The target is a DUF2829 domain-containing protein, and the sequence used here may represent just one domain of it. Its site spans helices, strands and loops, and mixes aromatic side chains with charged ones. The binder is an antibody Fv of 233 residues.

Target sequence: MNFASALFSLKRGHKIKRKHWAGWWELDGNEVMMHCYDGRVINIRDSEDITYTIENMACDDWTIADNYGAKGEI

Starting design: VH: QVQLVQSGAEVKKPGASVKVSCKASGYTHTSLYMNWMRQAPGQGLEWMGWIFPSYGSTTYADKFQGRVTFTLDTSISTAYMELSRLRSDDTAVYYCARELDPHIDGTPGKWGQGTLVTVSS VL: DVVMTQSPLSLPVTLGQPASISCRSSQSLLDSNGISLLHWYLQKPGQSPQLLIYLASNRAWGVPDRFSGSGSGTDFTLKISRVEAEDVGVYYCMQALQTPFTFGQGTKLEIK

Computed backbone of the complex, before any changes:
């Protein structure tokens, strides 16, 4: 799915990721948290490469990641 | 865009040490791995290790263990690689490279321009 | 250590023709999610390496679509559909499964 569709799912409490990612994005309150491949959790506002973050949003391979460390919600 | 700018070329004698700097522009070194590689003249690439910026946790390739030290100065967004007890076969271009993507792995993404270190007797 | 073996080591190509570079690992590069942890880099003459392909088949930002990666597990291929003058340089595969991360020997692509 494109990012607009992924963002809609994120706002409904889903985890979202690009197809090949081990990590994902999810909401914690009003904050988007980046869950890294190694268990780091980074607030997206502290992303050290905002251009690269925006480039990921331009991709169309976004998917729901609720099974990645998820508690089984939809 | 993020850029990594490395210190200038160095000439050293055998037995000396060298310290190469790698300064990031446009961000701080607080959450992403920094990789170090080298490339001897006319040879391939060799991974030396990495440092995790937040707590200075390091991994060194076994070949360099005991001779290499990675450090960070987050106040000036600068990573350092120090190699001691230099030998002539340490002559190489040394590269820093930032973590590719925190959702994928910490291996080299963006690379610095390289620093030539020449070790001659 | 995981040994990465590239072939050929020297690849002379006529402009506009396809090129293919092989990379083989001494063990599977699959992670627990079935993703192959294999990256491709290009080092153009006098430049630092740049990422071309990550995770076997994904083009890095700004990489032309004439570059493609394929393969899984132990056998990987980088293809250039039509070689252009700016494609000259040394191509490296790198395994990202385990430390120490290791590169192939490099494939020098040059125009004949």
């Amino acid at each position: 799915m494109n990012f607009a569709s992924a963002l809609f799912s994120l706002k409904r409490g889903h985890k979202i990721k690009r197809k090949h990612w081990a990590g994902w994005w999810e909401l914690d309150g009003n904050e988007v948290m980046m869950h890294c491949y190694d268990g780091r959790v980074i607030n997206i506002r502290d992303s050290e490469d905002i251009t690269y973050t925006i480039e990921n949003m331009a991709c169309d391979d976004w998917t729901i990641a609720d099974n990645y460390g998820a508690k089984g919600e939809i | 865009q993020v850029q990594l700018v490395q210190s200038g070329a160095e000439v050293k004698k055998p037995g000396a040490s060298v310290k190469v700097s790698c300064k990031a522009s446009g961000y701080t070194h607080t959450s992403l791995y920094m990789n170090w590689m080298r490339q001897a003249p006319g040879q391939g690439l060799e991974w030396m290790g990495w440092i995790f910026p937040s707590y200075g946790s390091t991994t060194y390739a076994d070949k360099f263990q005991g001779r290499v030290t990675f450090t960070l100065d987050t106040s000036i967004s600068t990573a350092y690689m120090e190699l001691s007890r230099l030998r002539s076969d340490d002559t190489a271009v040394y590269y820093c490279a930032r973590e590719l993507d925190p959702h994928i792995d910490g291996t080299p993404g963006k690379w610095g321009q390289g620093t030539l270190v020449t070790v001659s007797s | 250590d995981v040994v990465m073996t590239q072939s050929p080591l020297s690849l002379p190509v006529t402009l506009g023709q396809p090129a293919s570079i092989s990379c083989r690992s001494s063990q599977s590069l699959l992670d627990s999610n079935g993703i192959s942890l294999l990256h491709w880099y290009l080092q153009k003459p006098g430049q630092s390496p740049q990422l071309l392909i990550y995770l076997a088949s994904n083009r890095a930002w700004g990489v032309p679509d004439r570059f493609s990666g394929s393969g899984s597990g132990t056998d990987f291929t980088l293809k250039i559909s039509r070689v252009e003058a700016e494609d000259v340089g040394v191509y490296y595969c790198m395994q990202a499964l385990q430390t120490p991360f290791t590169f192939g020997q490099g494939t020098k692509l040059e125009i004949k």

Nothing here has been measured at the bench: the structures and the effects on binding all come from a model. Numbering runs sequentially along each chain, without an antibody scheme. Binder residues are always marked heavy or light, and all others belong to the target.

In the starting design, CDR-H1 lies against Asp38, Arg40 and Glu48, while CDR-H3 reaches Trp21, Trp25, Tyr37 and Tyr52. CDR-L2 meets the helix residue Glu55. Each variant is built on and compared with the best design so far, called the reference.

Heavy E99V with light N33Y gives a predicted loss. In the reference, heavy Glu99 of CDR-H3 forms a salt bridge with Arg40, and light Asn33 of CDR-L1 grazes Tyr68. Valine removes the charge and tyrosine adds bulk, but the variant cannot be placed reliably on the target, so the cause remains open.

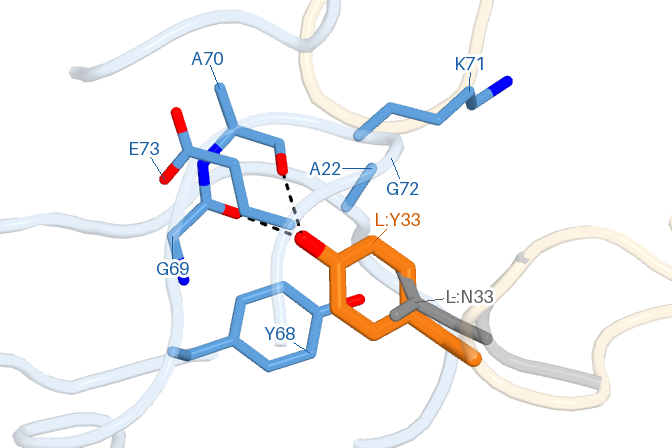
Light N33Y near target Ala22, Tyr68 and Gly69, with the old side chain in gray, the new one in orange and target residues in blue. Each close-up shows one of several predicted models, with close polar atoms joined by dashes; the description keeps to bonds found in a majority of the models.

With heavy S31D and heavy H103A, predicted affinity is lower. Heavy Ser31 of CDR-H1 hydrogen-bonds to Glu48 and, through its backbone, to Arg40. Heavy His103 of CDR-H3 rests against Trp21, Gly23 and Trp25 and hydrogen-bonds to Trp25. The new binding geometry is uncertain. Alanine deletes a well-surrounded ring, and aspartate would put a negative charge near Glu48, so either could be responsible.

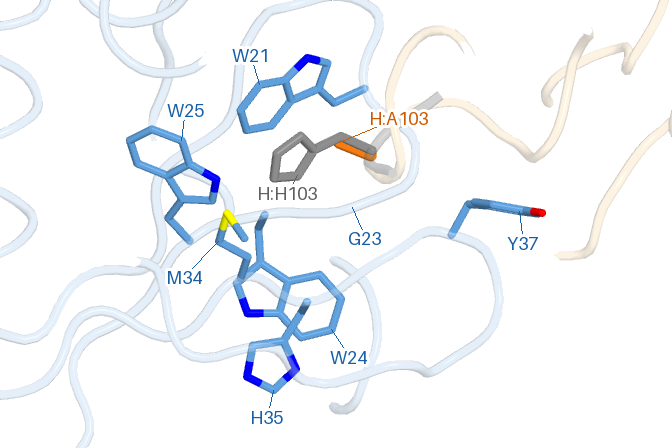
Heavy H103A among target Trp21, Gly23, Trp25 and Met34.

Pairing heavy H29F with heavy E99D lowers predicted affinity. Heavy His29 of CDR-H1 has only marginal contact with Glu48. Aspartate keeps the charge that heavy Glu99 presents to Arg40, though on a shorter side chain. Without a dependable model of the complex, the loss cannot be traced to a contact or to either substitution.

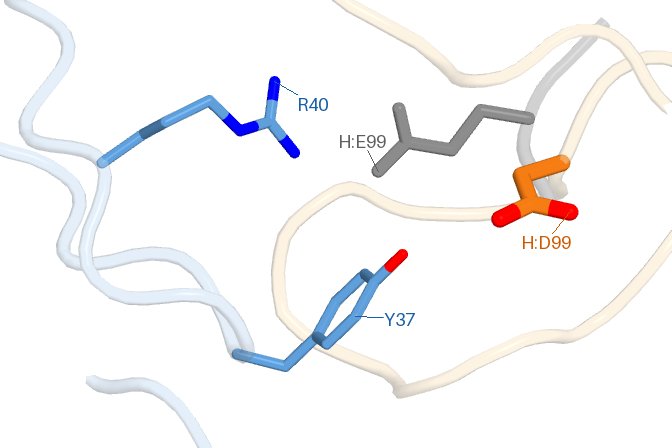
Heavy E99D beside target Tyr37 and Arg40.

Heavy E99T with heavy L100F leaves predicted affinity about the same, and the reference stands. The salt bridge to Arg40 goes, and heavy Thr99 finds no lasting partner. Next to it, heavy Phe100 lies against Tyr52, which the leucine hardly reached, and light Asn33 gains a hydrogen bond to Tyr68. Either the new contacts offset the salt bridge, or it contributes little to begin with.

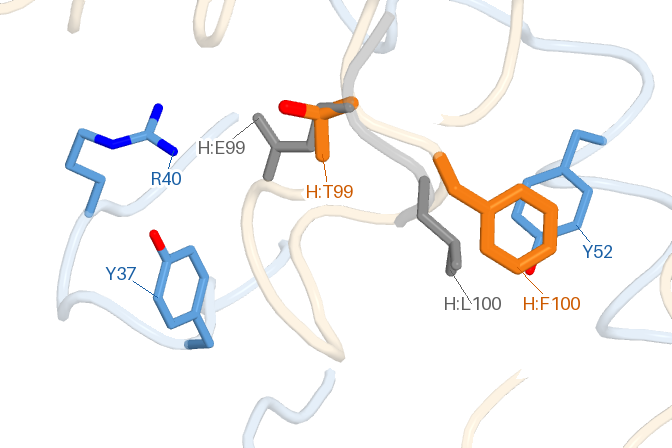
Heavy E99T and L100F with target Tyr37, Arg40 and Tyr52.

Heavy D105I, in CDR-H3, brings a predicted gain and becomes the reference. The aspartate only skims Tyr37, whereas isoleucine packs against it, and a nonpolar side chain is plausibly a better neighbor for that aromatic ring. Packing also appears between heavy Tyr33 and Tyr37, heavy Leu100 and Tyr52, and heavy His103 and Met34. The gain comes although heavy Tyr33 leaves Arg40, heavy His103 loses a backbone bond to Gly23 and heavy Glu99 loses its salt bridge, which suggests that the bridge is dispensable.

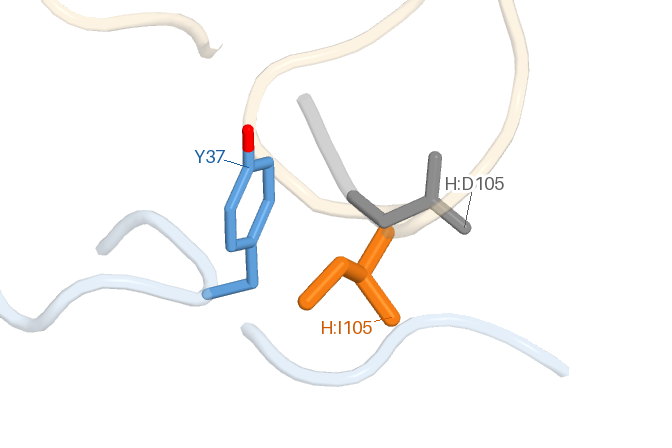
Heavy D105I next to target Tyr37.

Predicted affinity falls with heavy Y33F. This CDR-H1 tyrosine sits against Tyr37 in the reference, and the substitution removes only its hydroxyl. That packing does not explain the loss, and the variant has no trustworthy bound structure. However, heavy Tyr33 hydrogen-bonds to Asp38 in the starting design, so the ability to make that bond may matter.

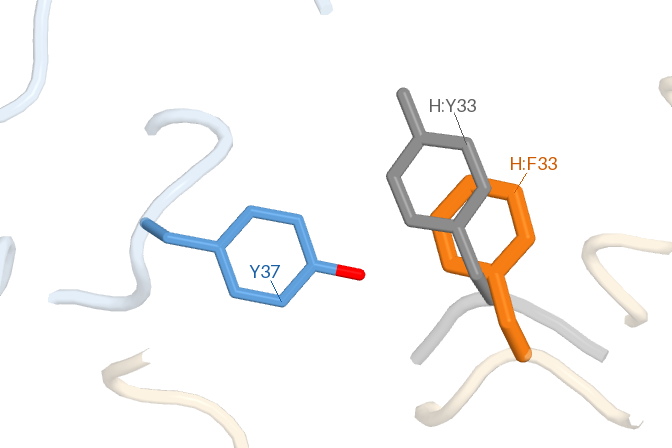
Heavy Y33F alongside target Tyr37.

Heavy L32F and heavy F52Y together raise predicted affinity, and both are carried forward. In CDR-H1, heavy Leu32 scarcely meets Glu48, while the larger phenylalanine reaches Asp49 and the target's Tyr52. In CDR-H2, heavy Phe52 has no stable contact, but its tyrosine replacement lies against Arg40 and hydrogen-bonds to it. Nearby, heavy Asp101 moves its hydrogen bond from target Tyr52 to Asn56. Both substitutions put an underused position into contact, so neither can take sole credit.

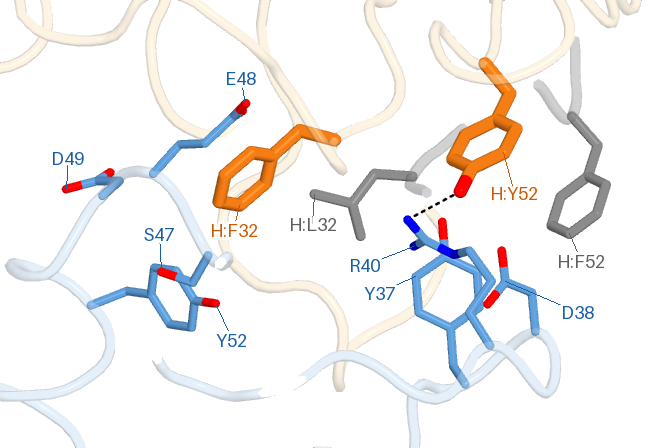
Heavy L32F and F52Y with target Arg40, Glu48, Asp49 and Tyr52.

Heavy Y33L plus heavy H103L produces a large predicted loss. In the reference, heavy Tyr33 packs against Tyr37 and hydrogen-bonds to Asp38, while heavy His103 sits among Trp21, Gly23 and Trp25. Leucine offers neither a flat ring nor a side-chain hydrogen bond. That may cost something at both positions, although the variant's placement is too uncertain to show it.

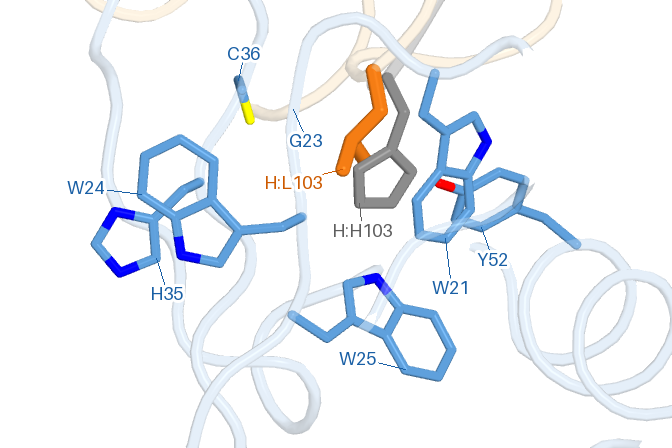
Heavy H103L with target Trp21, Gly23, Trp25 and Tyr52.

For heavy L100S with heavy H103F, predicted affinity is much lower. Heavy Ser100, like the leucine, only brushes Tyr52. Heavy Phe103 keeps the histidine's packing and its backbone bond to Ala22, and extends to Met34, His35, Cys36 and Tyr52, but the hydrogen bond to Trp25 is gone. One reading is that wider packing cannot replace this polar contact, though the serine may share the blame.

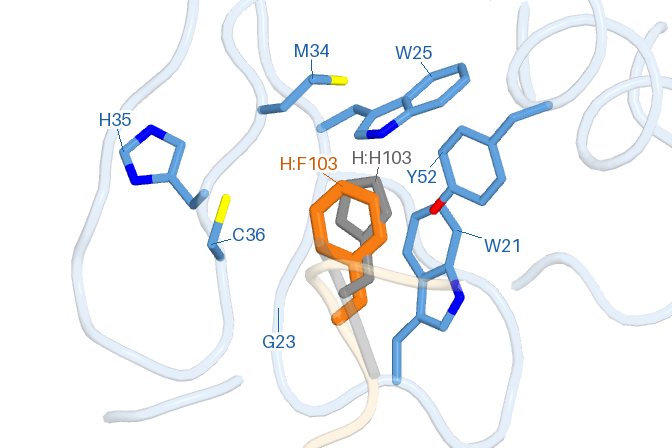
Heavy H103F amid target Trp21, Trp25, Met34, His35 and Cys36.

Combining heavy I104H with light L55T causes a steep drop in predicted affinity. Heavy Ile104 of CDR-H3 rests on Trp21, and light Leu55 of CDR-L2 on the adjacent His20. No reliable arrangement emerges for the variant. Both replacements are more polar and differently shaped, and may cover these loop rings less well.

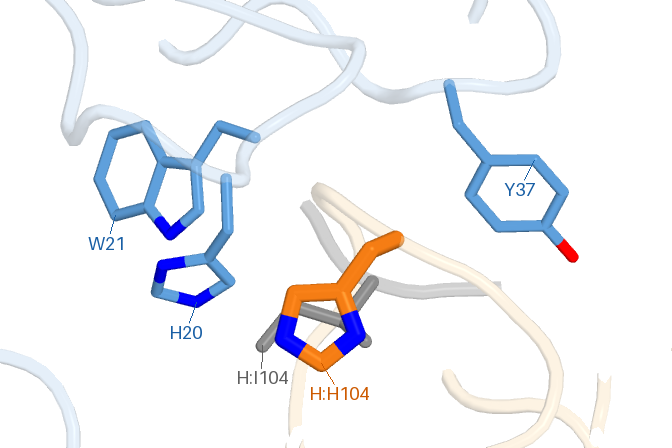
Heavy I104H near target His20, Trp21 and Tyr37.

Heavy I104L with light L55N also gives a large predicted loss. The same contacts with Trp21 and His20 are at stake, and the new ones cannot be assigned. Leucine keeps heavy position 104 hydrophobic, so that property alone does not rescue the pair. The branching of isoleucine may matter, or the removal of light Leu55, common to both variants, may drive both losses.

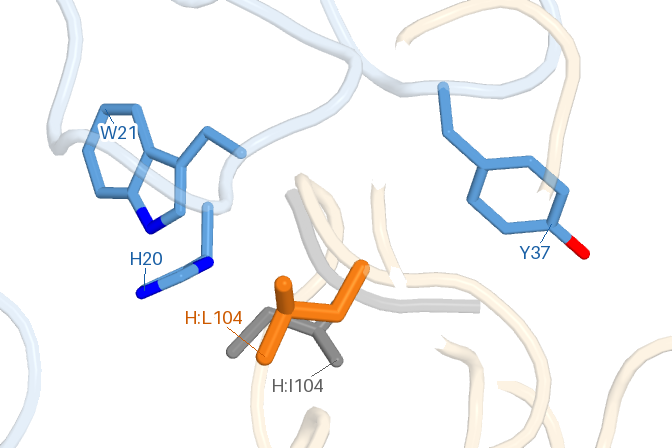
Heavy I104L beside target His20, Trp21 and Tyr37.

On its own, heavy H103W sharply lowers predicted affinity. Tryptophan is aromatic and can donate a hydrogen bond, but it is much larger than the histidine that fits between Trp21 and Trp25, and it has no acceptor nitrogen. The bound geometry is unresolved. Taken with the alanine, leucine and phenylalanine variants, this isolated substitution suggests that the position needs a compact, polar ring.

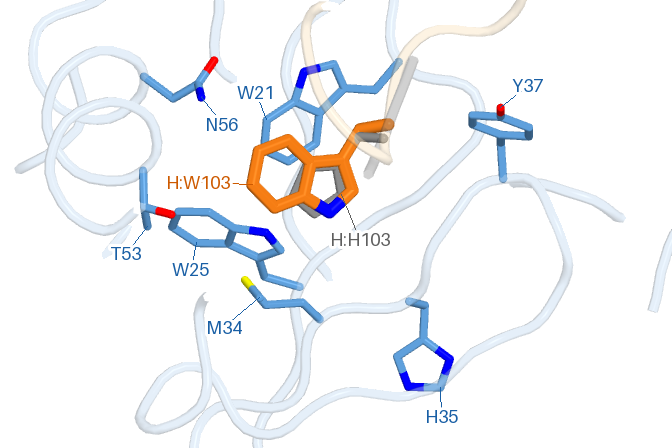
Heavy H103W with target Trp21, Trp25, Met34 and Asn56.

Heavy D101F and light I35V yield a predicted loss. Heavy Phe101 in CDR-H3 still contacts Tyr52 but cannot make the aspartate's hydrogen bond to Asn56. In CDR-L1, the shorter valine largely withdraws from His20. Heavy Phe32 also loses its packing against Asp49 and Tyr52, so the cost may be partly indirect, and the contacts gained elsewhere apparently do not repay it.

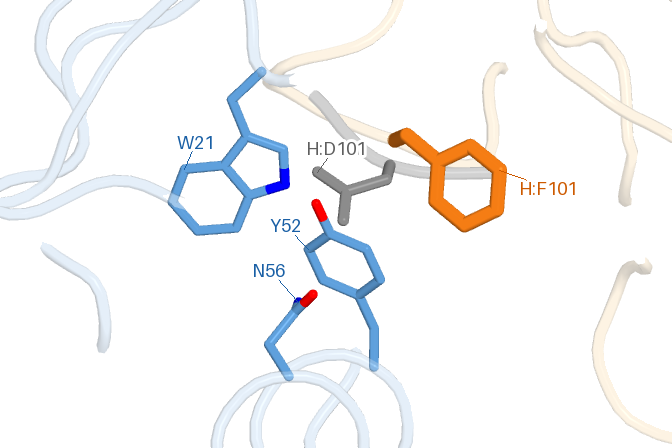
Heavy D101F among target Trp21, Tyr52 and Asn56.

With light S32Y and light Y54W, predicted affinity goes down. Light Ser32 of CDR-L1 has no lasting contact, and tyrosine there only just reaches Gly69. The framework residue light Tyr54 hydrogen-bonds to Arg18, whereas tryptophan merely grazes Arg18 and His20. The added bulk seems to buy little, and heavy Phe32 and heavy Pro102 come away from Tyr52 as the hydrogen bonds of CDR-H3 rearrange.

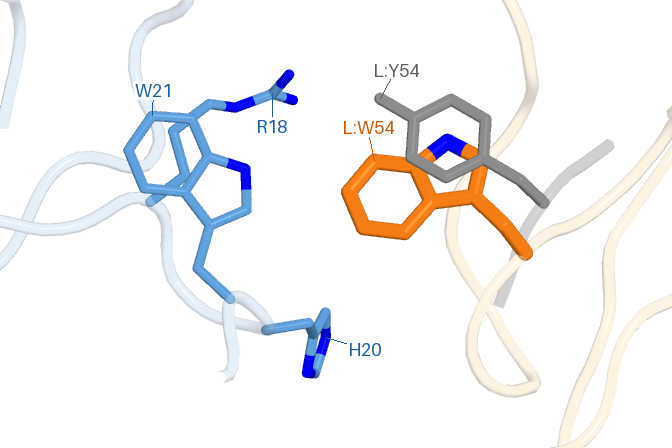
Light Y54W near target Arg18, His20 and Trp21.

Heavy S31I with heavy Y52N delivers a large predicted gain, and this variant becomes the reference. Heavy Ser31 engages Arg40 and Glu48 through its backbone alone. Isoleucine retains the bond to Arg40 and adds packing against Ile42, Asp46 and Ser47, apparently covering a patch that serine is too small to fill. Heavy Asn52 gives up the tyrosine's packing on Arg40 but keeps a hydrogen bond to it, and heavy Ser54 now bonds to that arginine too. Heavy Thr30 gains a bond to the backbone of Asp46, and heavy Phe32 shifts from Asp49 to Ser47. Closer CDR-H1 packing and a polar setting for Arg40 could both contribute, and their shares cannot be separated.

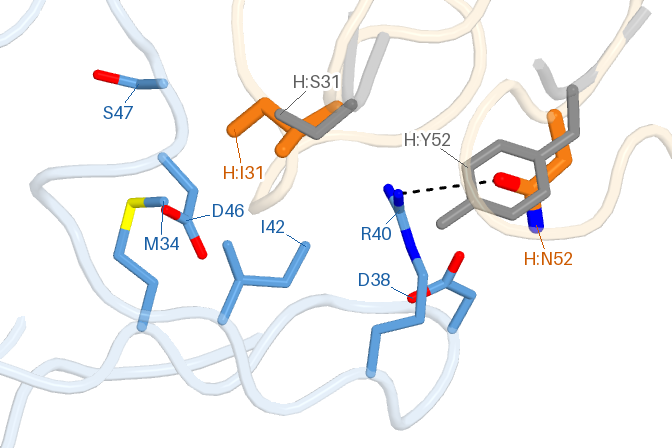
Heavy S31I and Y52N with target Arg40, Ile42, Asp46 and Ser47.

Light N58L makes no appreciable difference to predicted affinity and is not kept. Leucine at this CDR-L2 position turns a glancing contact with His20 into real packing. The extra contact may add little because other light-chain residues already lie against that ring.

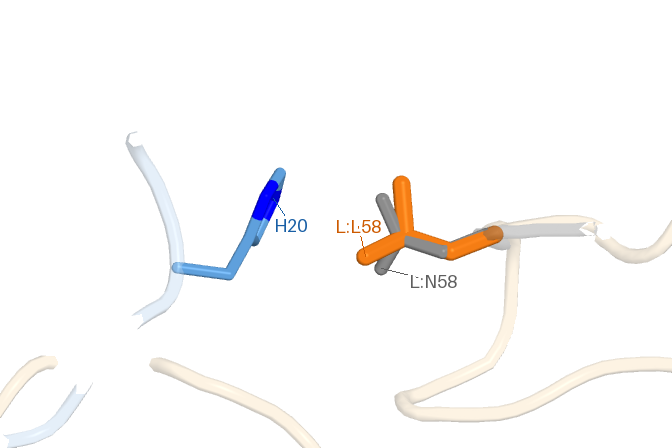
Light N58L next to target His20.

Heavy I31F together with heavy I105A leads to much lower predicted affinity. Heavy Phe31 retains the isoleucine's partners and adds Met34, and heavy Ala105 still meets Tyr37. However, the hydrogen bonds from heavy Thr30 to Asp46 and from heavy Asn52 to Arg40 disappear. The bulkier ring may displace its neighbors, and alanine probably covers less of Tyr37, but neither effect is isolated.

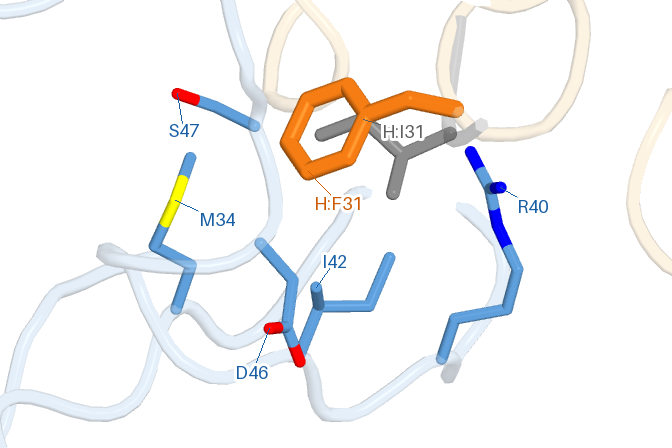
Heavy I31F among target Met34, Arg40, Ile42, Asp46 and Ser47.

Heavy W50M with light W61K results in a predicted loss. Heavy Trp50 of CDR-H2 has a faint contact with Tyr37 that methionine does not sustain. Light Trp61 of CDR-L2 lies across Glu55 and Ala58, while lysine forms a salt bridge with Glu55 and leaves Ala58. A charge pair competing with water may be worth less than a broad ring against this helix, and heavy Trp50 may also help support the binder's own loops.

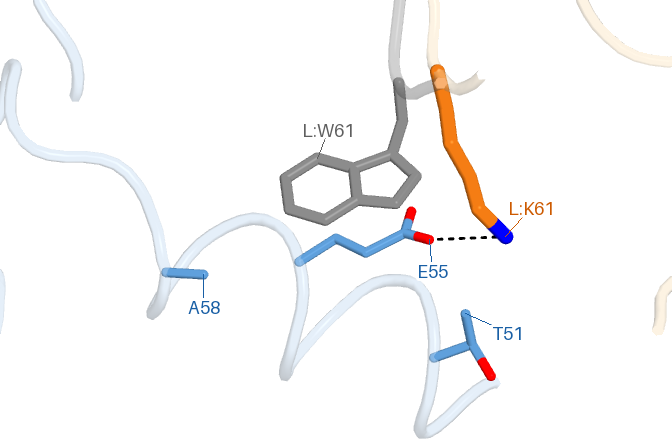
Light W61K alongside target Thr51, Glu55 and Ala58.

The best design overall carries heavy S31I, L32F, F52N (by way of tyrosine) and D105I, with the light chain unchanged. Its predicted affinity is much higher than that of the starting design, and its interface is modelled with confidence.

Final design: VH: QVQLVQSGAEVKKPGASVKVSCKASGYTHTIFYMNWMRQAPGQGLEWMGWINPSYGSTTYADKFQGRVTFTLDTSISTAYMELSRLRSDDTAVYYCARELDPHIIGTPGKWGQGTLVTVSS VL: DVVMTQSPLSLPVTLGQPASISCRSSQSLLDSNGISLLHWYLQKPGQSPQLLIYLASNRAWGVPDRFSGSGSGTDFTLKISRVEAEDVGVYYCMQALQTPFTFGQGTKLEIK

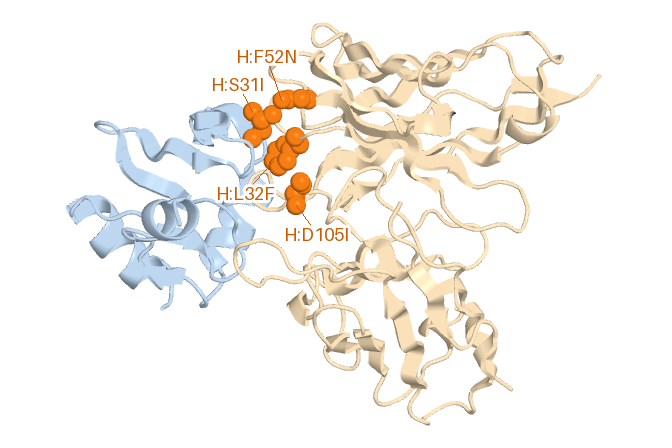
The whole final complex, with the target in pale blue, the binder in pale orange and the side chains that differ from the start as orange spheres.

The predictions favor a binder that sets CDR-H3 among the target's aromatic residues. Heavy position 103 is best served by histidine, which packs against Trp21 and Trp25 and can also hydrogen-bond there. Around it, heavy Asp101 supplies polar contacts to Trp21 and Tyr52, heavy Pro102 pairs its backbone with that of Tyr37, and isoleucines at heavy 104 and 105 cover Trp21 and Tyr37. Isoleucine in place of aspartate at heavy 105 is the one predicted gain tied to a single substitution.

In CDR-H1, the favored pattern is a branched nonpolar side chain at heavy 31 against Ile42, phenylalanine at heavy 32 against Ser47 and Tyr52, and tyrosine at heavy 33 with its hydroxyl available to Asp38. Arg40 appears well matched by small, neutral hydrogen-bonding residues at heavy 52 and 54, without a salt bridge from heavy Glu99. Heavy Arg98 pairs with Asp49, though no variant tests it. On the light chain, the predictions support keeping light Tyr54 and light Leu55 against His20, and light Trp61 against Glu55 and Ala58.

They argue against replacing heavy His103, removing the hydroxyl of heavy Tyr33, or changing heavy Ile104 and light Leu55 together. Nor does a larger ring or a new salt bridge guarantee a predicted gain, particularly when it comes at the expense of existing hydrogen bonds or close packing.